The target is a eukaryotic protein containing a ribosomal protein eL8/eL30/eS12/Gadd45 domain. The site is a largely helical surface bordered by loops.

Target sequence: MFLVTAQLCILVLHEGKTLASVRSTMTGETVNPKAYPLADAQLSITILDLVQQAANYKQLKKGANEATKTLNRGISEFVVMAADTEPLEILLHLPLLAEDKNVPYVFVPSKQALGRACGVTRPVIACSVTTNEGSQLKSQIQQLKDAIEKLLI

The starting design is a 64-residue minibinder: EVERLYKRAIRLMYYKLMKYGYVNYDLRIEMVRLYRRYRRLRSRELYIQARRLFKRAIEIVESQ

Predicted structure:
């Protein structure tokens, strides 16, 4: 009796807190509020298209560690992260580093979609589009950087 | 000056995250929102608010 009653009370309290915390903190669906800024659906499509093209031109580094390296080296044009990463905390140094280096960054909703854009069959939680002066992508990268900066302002 | 205070606070948060594994998530979000609004609008009111917040953020993060 007491174990079942206490367990039920704990579940009700935890469910109440968990549900309220998730639903009261972030918009869209139940996205982690720490995944700021989050691209909307239209911008996400544009971001993923560019990531795919960057992968084709070998201007893409996949993974949080590789993204960190590109930011430290000053060769990153922008960083894309997945908002459904668990735990999201493994990505949270990237926004701080990107802010320090003046590099645009954004979260997209799905690591599965990001993985497909990167050209792999598994989820990718973070990637970095790298600088290339002779790239055919230069104008598209600049347009996306402008869109990310204006949207997130 | 707001830009310097912002970068100092960001670097401090990064250092604390890497050393202690913790960052004040609510403070980070509020700082980023205010800084980006300030950069877009450049109003005097936002300048004052941003300078105040980023100075306070440096103090808070250093004490944690």
């Amino acid at each position: 009796m007491f174990l079942v009653t206490a367990q039920l009370c704990i579940l009700v309290l935890h469910e109440g807190k968990t549900l309220a915390s998730v639903r009261s903190t972030m918009t869209g669906e139940t996205v982690n509020p720490k995944a700021y800024p989050l691209a909307d659906a239209q911008l996400s499509i544009t971001i993923l298209d560019l990531v795919q093209q960057a992968a084709n031109y070998k201007q893409l580094k996949k993974g949080a560690n590789e993204a960190t390296k590109t930011l430290n080296r000053g060769i990153s044009e922008f960083v894309v992260m997945a908002a459904d990463t668990e735990p999201l905390e493994i990505l949270l140094h990237l926004p701080l580093l990107a802010e320090d280096k003046n590099v645009p960054y954004v979260f997209v909703p799905s690591k599965q979609a990001l993985g497909r854009a990167c050209g792999v069959t598994r989820p990718v939680i973070a990637c970095s589009v790298t600088t290339n002066e002779g790239s055919q992508l230069k104008s598209q990268i600049q347009q996306l950087k402008d869109a990310i900066e204006k949207l997130l302002i | 000056e707001v830009e310097r205070l912002y970068k100092r606070a960001i670097r401090l948060m990064y250092y604390k995250l890497m050393k202690y594994g913790y960052v004040n998530y609510d403070l980070r979000i509020e700082m980023v929102r205010l800084y980006r609004r300030y950069r877009r609008l450049r109003s005097r009111e936002l300048y004052i608010q941003a300078r105040r917040l980023f100075k306070r953020a440096i103090e808070i993060v250093e004490s944690q």

On the target, L92, H93, P95, L96 and L97 form a mostly nonpolar patch beside acidic E99 and D100, with K34, Y36, N102, L152 and I153 around them. The binder faces this site with its first two helices. All structures and outcomes here come from computation, not from measurements of binding. Each mutant is made from the baseline, the best design so far, and compared with it.

Problem: What does R36H/R40L do in the binder's second helix?

Solution: It is predicted to be beneficial and becomes the baseline. Binder R36 forms a salt bridge with target E99, whereas histidine hydrogen-bonds to target E99 and E149 and still touches L152. Leucine at 40 keeps the contact with target I153, plausibly a better match for that nonpolar side chain, though neither substitution is tested alone.

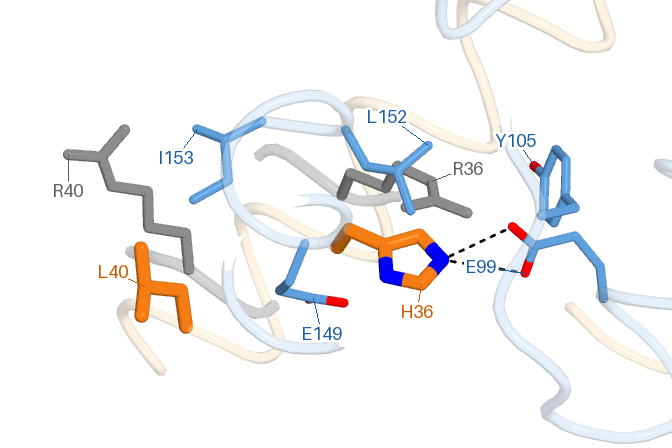
R36H/R40L near target E99, E149 and I153, with old side chains gray, new ones orange and target residues blue. These views use one predicted model apiece and draw its polar contacts as dashes; the text follows the consensus of the predictions, so the two can differ.

Problem: How does R33M/H36V/R37W fare on the same helix?

Solution: It comes out far behind in the prediction, with no reliable placement on the target. In the baseline, binder R33 hydrogen-bonds to the backbone of target I153, and H36 to target E99 and E149. Methionine and valine cannot replace those bonds, which may contribute.

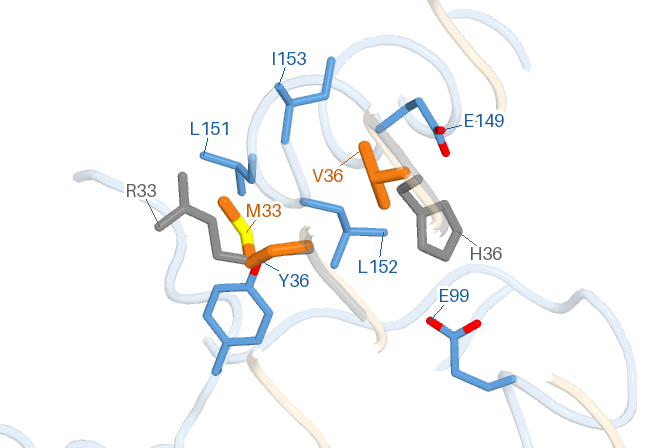
H36V and R33M overlaid on the earlier pose, near target Y36, E99 and I153.

Problem: What about Y6K/R11Y in the first helix?

Solution: The pair is computed to be strongly unfavorable. Binder Y6's hydrogen bond to target E99 and R11's salt bridge to target D100 disappear, and neither replacement finds a lasting partner. Binder K7 loses its hydrogen bonds too, suggesting that this end of the helix loosens.

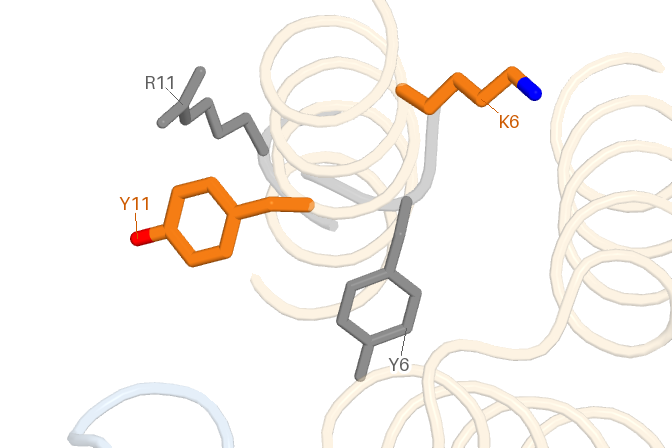
Y6K/R11Y, with the old binder overlaid on the new pose.

Problem: Where does R11N/M13I/R28D land?

Solution: Far behind, in the prediction. Asparagine gives up the salt bridge to target D100, and aspartate loses the hydrogen bond to the backbone of target K34, while isoleucine still meets target L96. Making the binder more negative beside an acidic site may add to the cost.

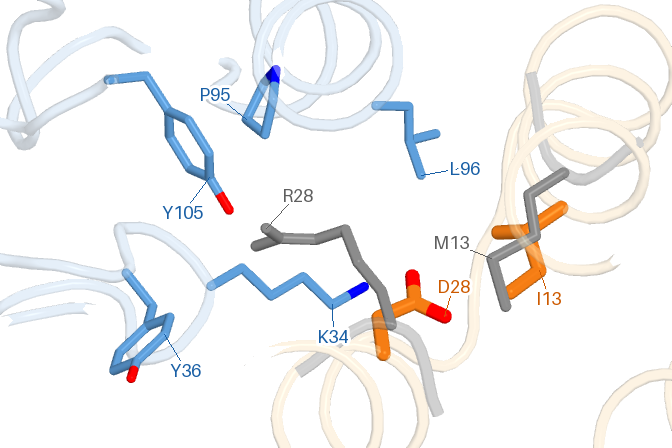
R28D and M13I near target K34, P95 and L96.

Problem: What happens with K7A/Y25R?

Solution: It is predicted to be highly deleterious, and the binder's position becomes uncertain. Alanine cannot reproduce the lysine's hydrogen bonds to target N102 and the E99 backbone. Arginine puts a charge where an aromatic ring lay against target K34 and L92. Either could matter.

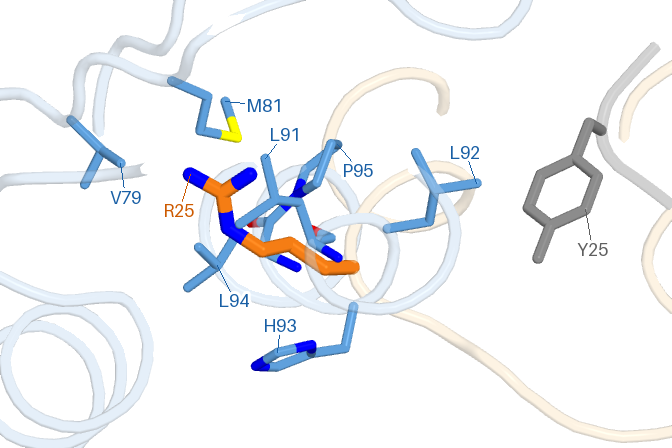
Y25R overlaid on the earlier pose, near target L92, H93 and P95.

Problem: How does L17I/R28A compare?

Solution: It comes out ahead in the prediction, and both substitutions are kept. Isoleucine touches target L92 and H93, as leucine did. Alanine surrenders the hydrogen bond to the backbone of target K34, but binder Y25 now reaches target L96 and binder R33 hydrogen-bonds to target Y36. Removing the long arginine may let its neighbors settle.

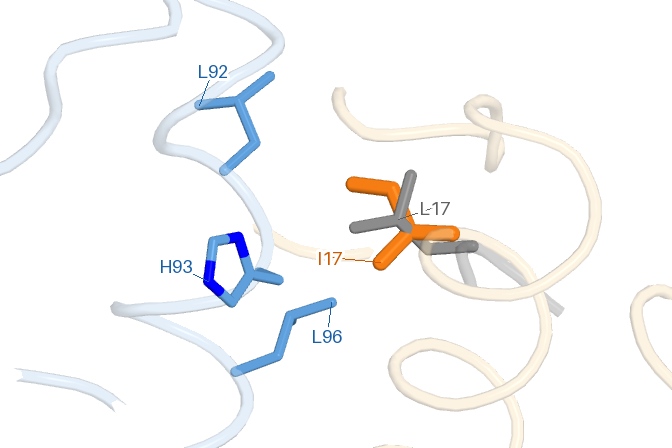
L17I beside target L92, H93 and L96.

Problem: What follows from the larger side chains of A28Y/V32H?

Solution: The mutant is computed to be unfavorable. Tyrosine covers target P95 and L96, and histidine hydrogen-bonds to target Y36, E99 and Y105, but binder I10 loses target E99 and binder R33 loses its bond to target Y36. Bulk here may disturb the surrounding fit despite adding contacts.

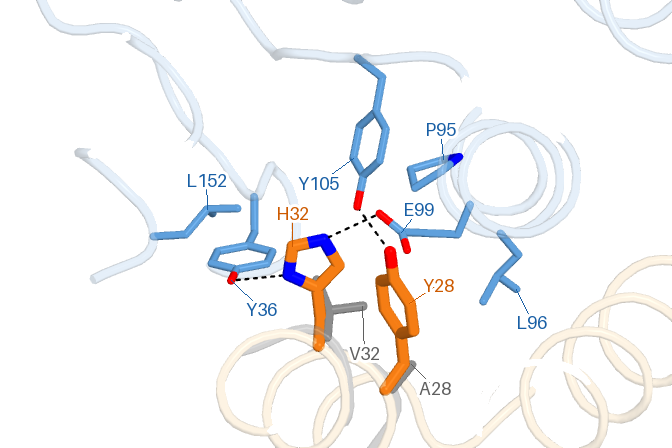
A28Y/V32H among target Y36, P95, E99 and Y105.

Problem: What is the effect of K7N/Y14S/V32F?

Solution: It is predicted to be strongly deleterious, and the binder shifts. Asparagine loses the lysine's hydrogen bonds, and serine only grazes the patch where tyrosine covered target H93, L96 and L97. Phenylalanine reaches target P95 and L96, apparently without compensating.

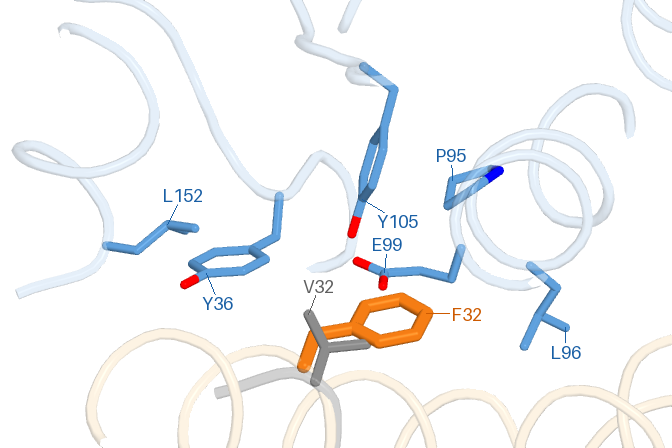
V32F near target P95, L96 and E99.

Problem: How does the first helix take K7R/I10Y/I17L?

Solution: The mutant falls far behind in the prediction. Arginine preserves the lysine's hydrogen bonds, tyrosine meets the same target L96, E99 and D100 as isoleucine, and leucine stays on target H93. Binder H36 loses target E99, perhaps because the bulkier residue 10 alters the fit, but the local contacts explain little.

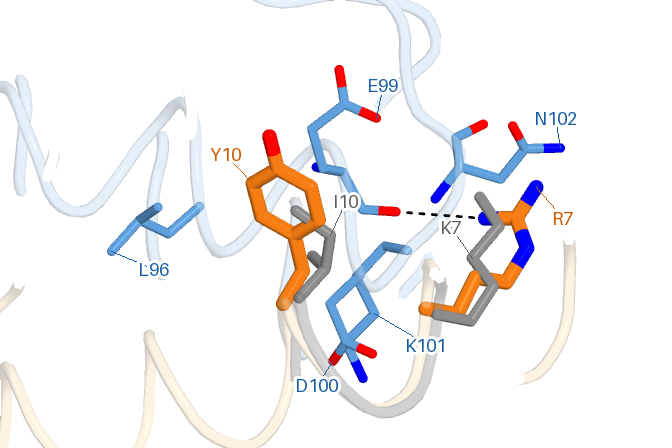
I10Y and K7R near target L96, E99, D100 and N102, with the old binder overlaid on the new pose.

Problem: And K7M/Y14F/I17S?

Solution: This is computed to be very unfavorable, leaving no dependable pose. Methionine lacks the lysine's hydrogen-bonding amine, phenylalanine drops the tyrosine's hydroxyl, and serine offers little nonpolar surface to target L92 and H93. Their effects cannot be separated.

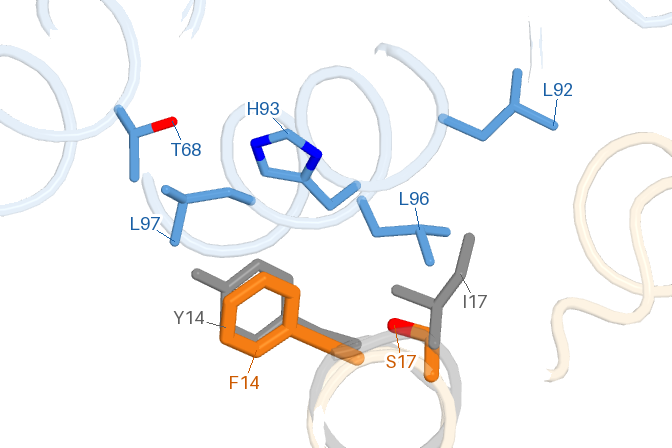
Y14F and I17S overlaid on the earlier pose, near target L92, H93 and L97.

Problem: What does I10H/Y14K do?

Solution: It is predicted to be severely deleterious, and no clear docking emerges. Binder I10 and Y14 both rest on target L96 in the baseline, so polar or charged replacements probably suit that greasy surface poorly.

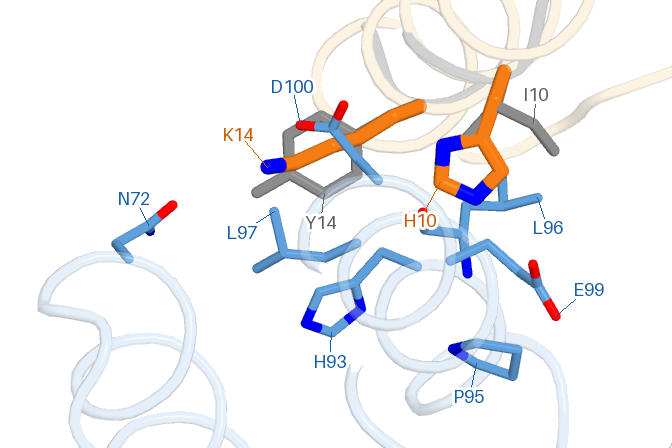
I10H/Y14K overlaid on the earlier pose, near target H93, L96 and D100.

Problem: How do the smaller residues of M13V/L40S fare?

Solution: They come out behind in the prediction. Valine touches target L96 and serine still meets target I153. The cost may lie elsewhere, as binder I10 leaves target E99 and D100, and binder I17 leaves target L92.

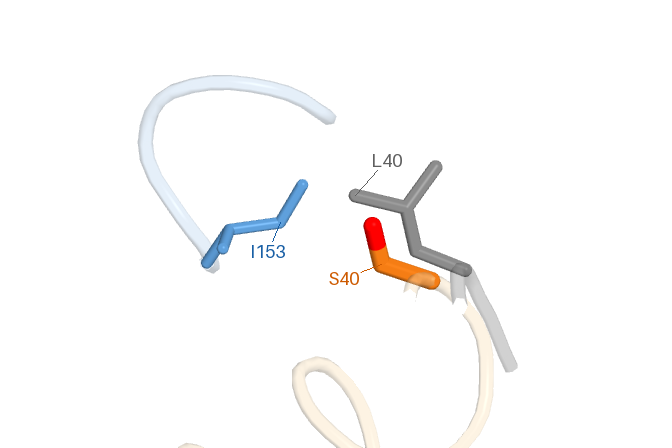
L40S beside target I153.

Problem: What comes of R11H/Y14F/Y25M?

Solution: The combination is computed to be strongly unfavorable, with no trustworthy placement. Histidine, shorter and mostly uncharged, is unlikely to sustain the salt bridge to target D100. The binder tyrosines flanking target L96 change too, so the cause remains open.

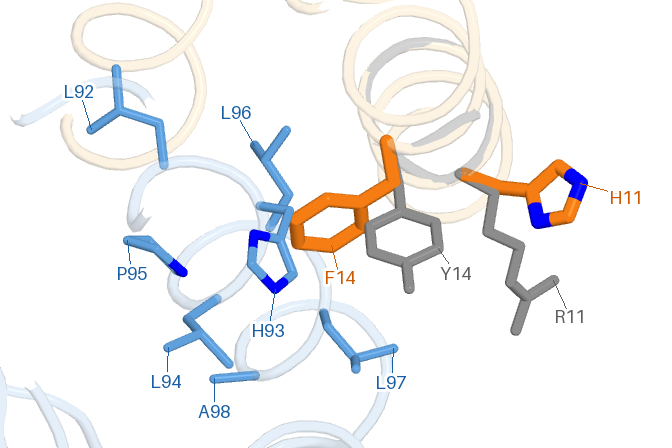
Y14F and R11H overlaid on the earlier pose, near target H93, L96 and L97.

Problem: Where does Y6K/K7H stand?

Solution: It is predicted to be deleterious. The new lysine forms a salt bridge with target E99 and histidine hydrogen-bonds to target D100, but the bond to target N102 goes, as does binder I10's contact with target E99. These exchanges do not clearly explain the decline.

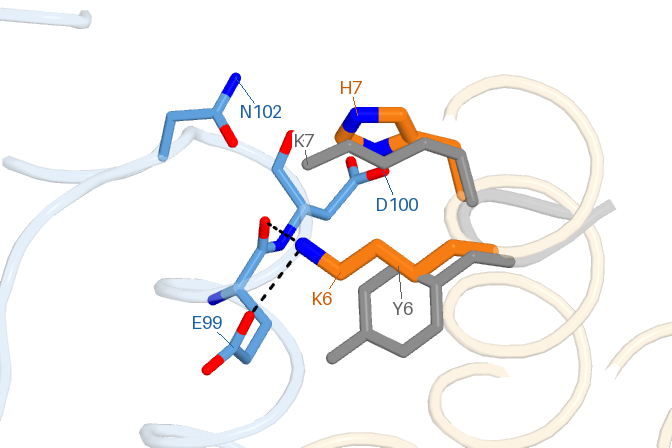
Y6K/K7H near target E99, D100 and N102.

Problem: What does M13I/Y14S change?

Solution: It is computed to be unfavorable. Both new residues touch target L96, but serine cannot span target H93 and L97 as tyrosine does, and binder I10 slips off target E99 and D100. Losing the broad ring is a plausible cause.

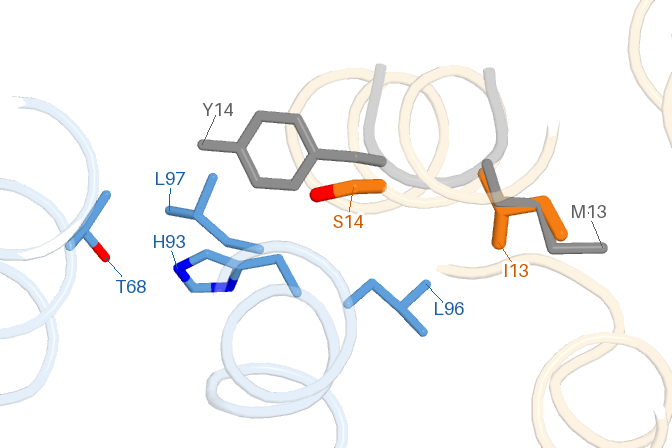
M13I/Y14S near target H93, L96 and L97.

Problem: How about R11Y/M18H?

Solution: This pair comes out behind in the prediction. Tyrosine only brushes target D100, where arginine formed a salt bridge, and histidine loses the methionine's contact with target H93. Both losses may count.

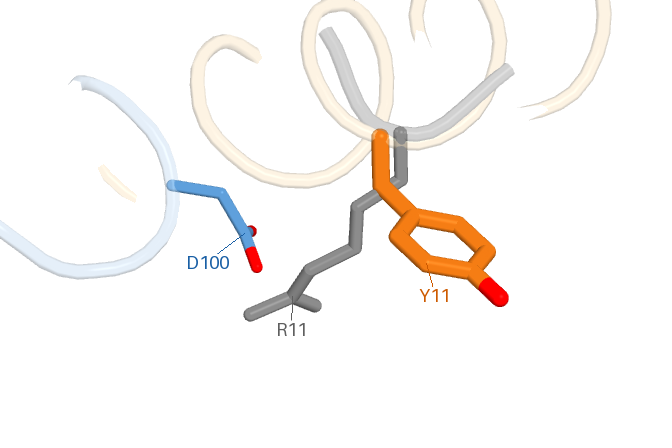
R11Y beside target D100.

Problem: What results from K7R/M18V?

Solution: It is predicted to be neutral, so the baseline stays. Arginine trades hydrogen bonds to target E99 and N102 for a salt bridge and a backbone hydrogen bond with target D100, while valine hardly reaches target H93. Gains and losses may cancel.

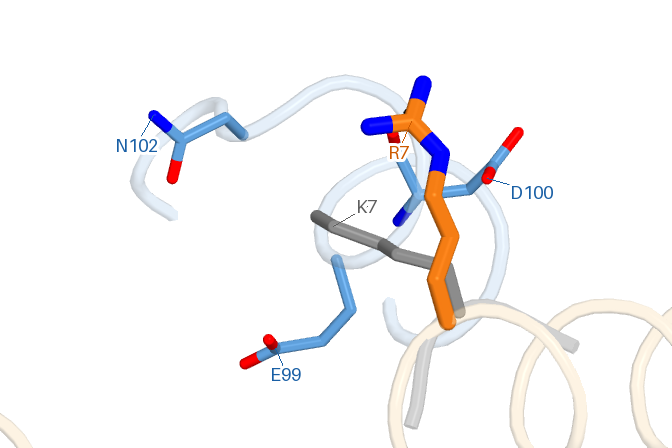
K7R near target E99, D100 and N102.

Problem: How do the larger rings of Y25W/H36Y perform?

Solution: They are computed to be highly unfavorable. Tryptophan retains target K34, L92 and L96, and the new tyrosine still hydrogen-bonds to target E99. Binder V32 loses touch with target E99, but the contacts do not account for so large a drop.

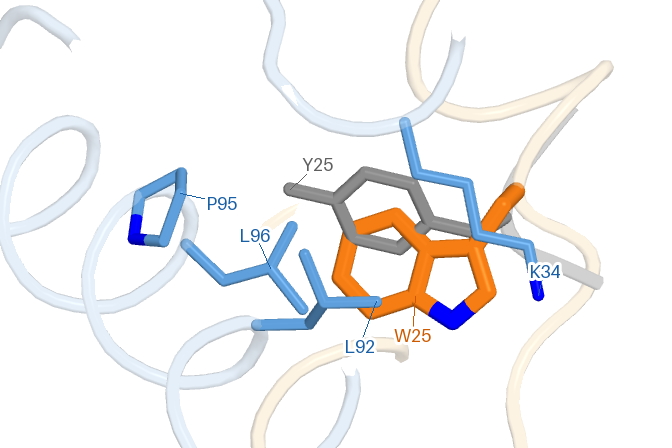
Y25W near target K34, L92 and L96.

Problem: What does R8E/I17L/L40A do?

Solution: It is predicted to be beneficial and becomes the baseline. Binder position 8 has no lasting target contact before or after, the restored leucine meets target L92 and H93, and alanine still reaches target I153. The contacts leave the gain unexplained, though leucine and alanine both suit helices well.

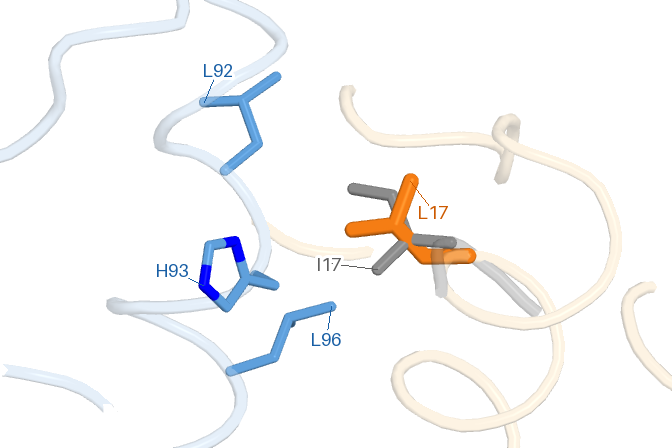
I17L beside target L92, H93 and L96.

The best design carries R8E/R28A/R36H/R40A, with position 17 back to leucine. It comes out far ahead of the start in the prediction, with a confidently modelled interface.

Final sequence: EVERLYKEAIRLMYYKLMKYGYVNYDLAIEMVRLYHRYRALRSRELYIQARRLFKRAIEIVESQ

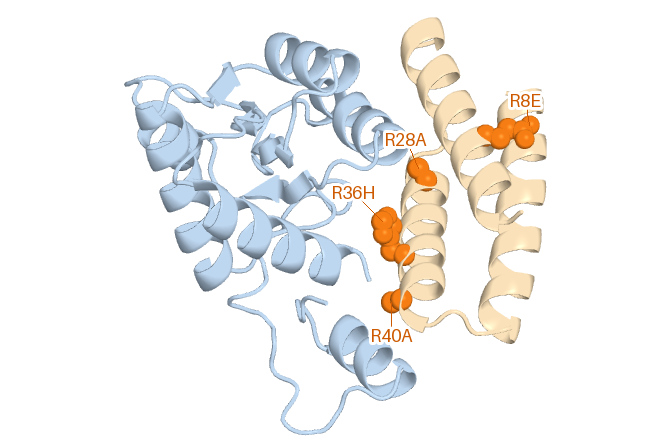
The final complex, with the target pale blue, the binder pale orange and the side chains of R8E/R28A/R36H/R40A as orange spheres.

The predictions favor a binder that covers the nonpolar patch and offers polar partners to the acids beside it, although every mutant combines substitutions, so individual roles are inferred. Binder I10, Y14, L17 and Y25 supply aliphatic or aromatic surface over target L92, H93, L96 and L97, with isoleucine also accepted at 17. Binder Y6, K7 and H36 hydrogen-bond to target E99, binder R11 pairs with target D100, and binder I29 and R33 rest against target Y36. Position 7 appears to prefer a positive side chain, position 28 a small one, and position 40 alanine or leucine against target I153.

The predictions disfavor mutants that remove the binder's positive charge at 7 or 11, put small polar or charged residues at 14, or add bulky rings at 10, 28 or 32. Extra contacts are no guarantee of a better predicted interface, especially when they displace existing ones.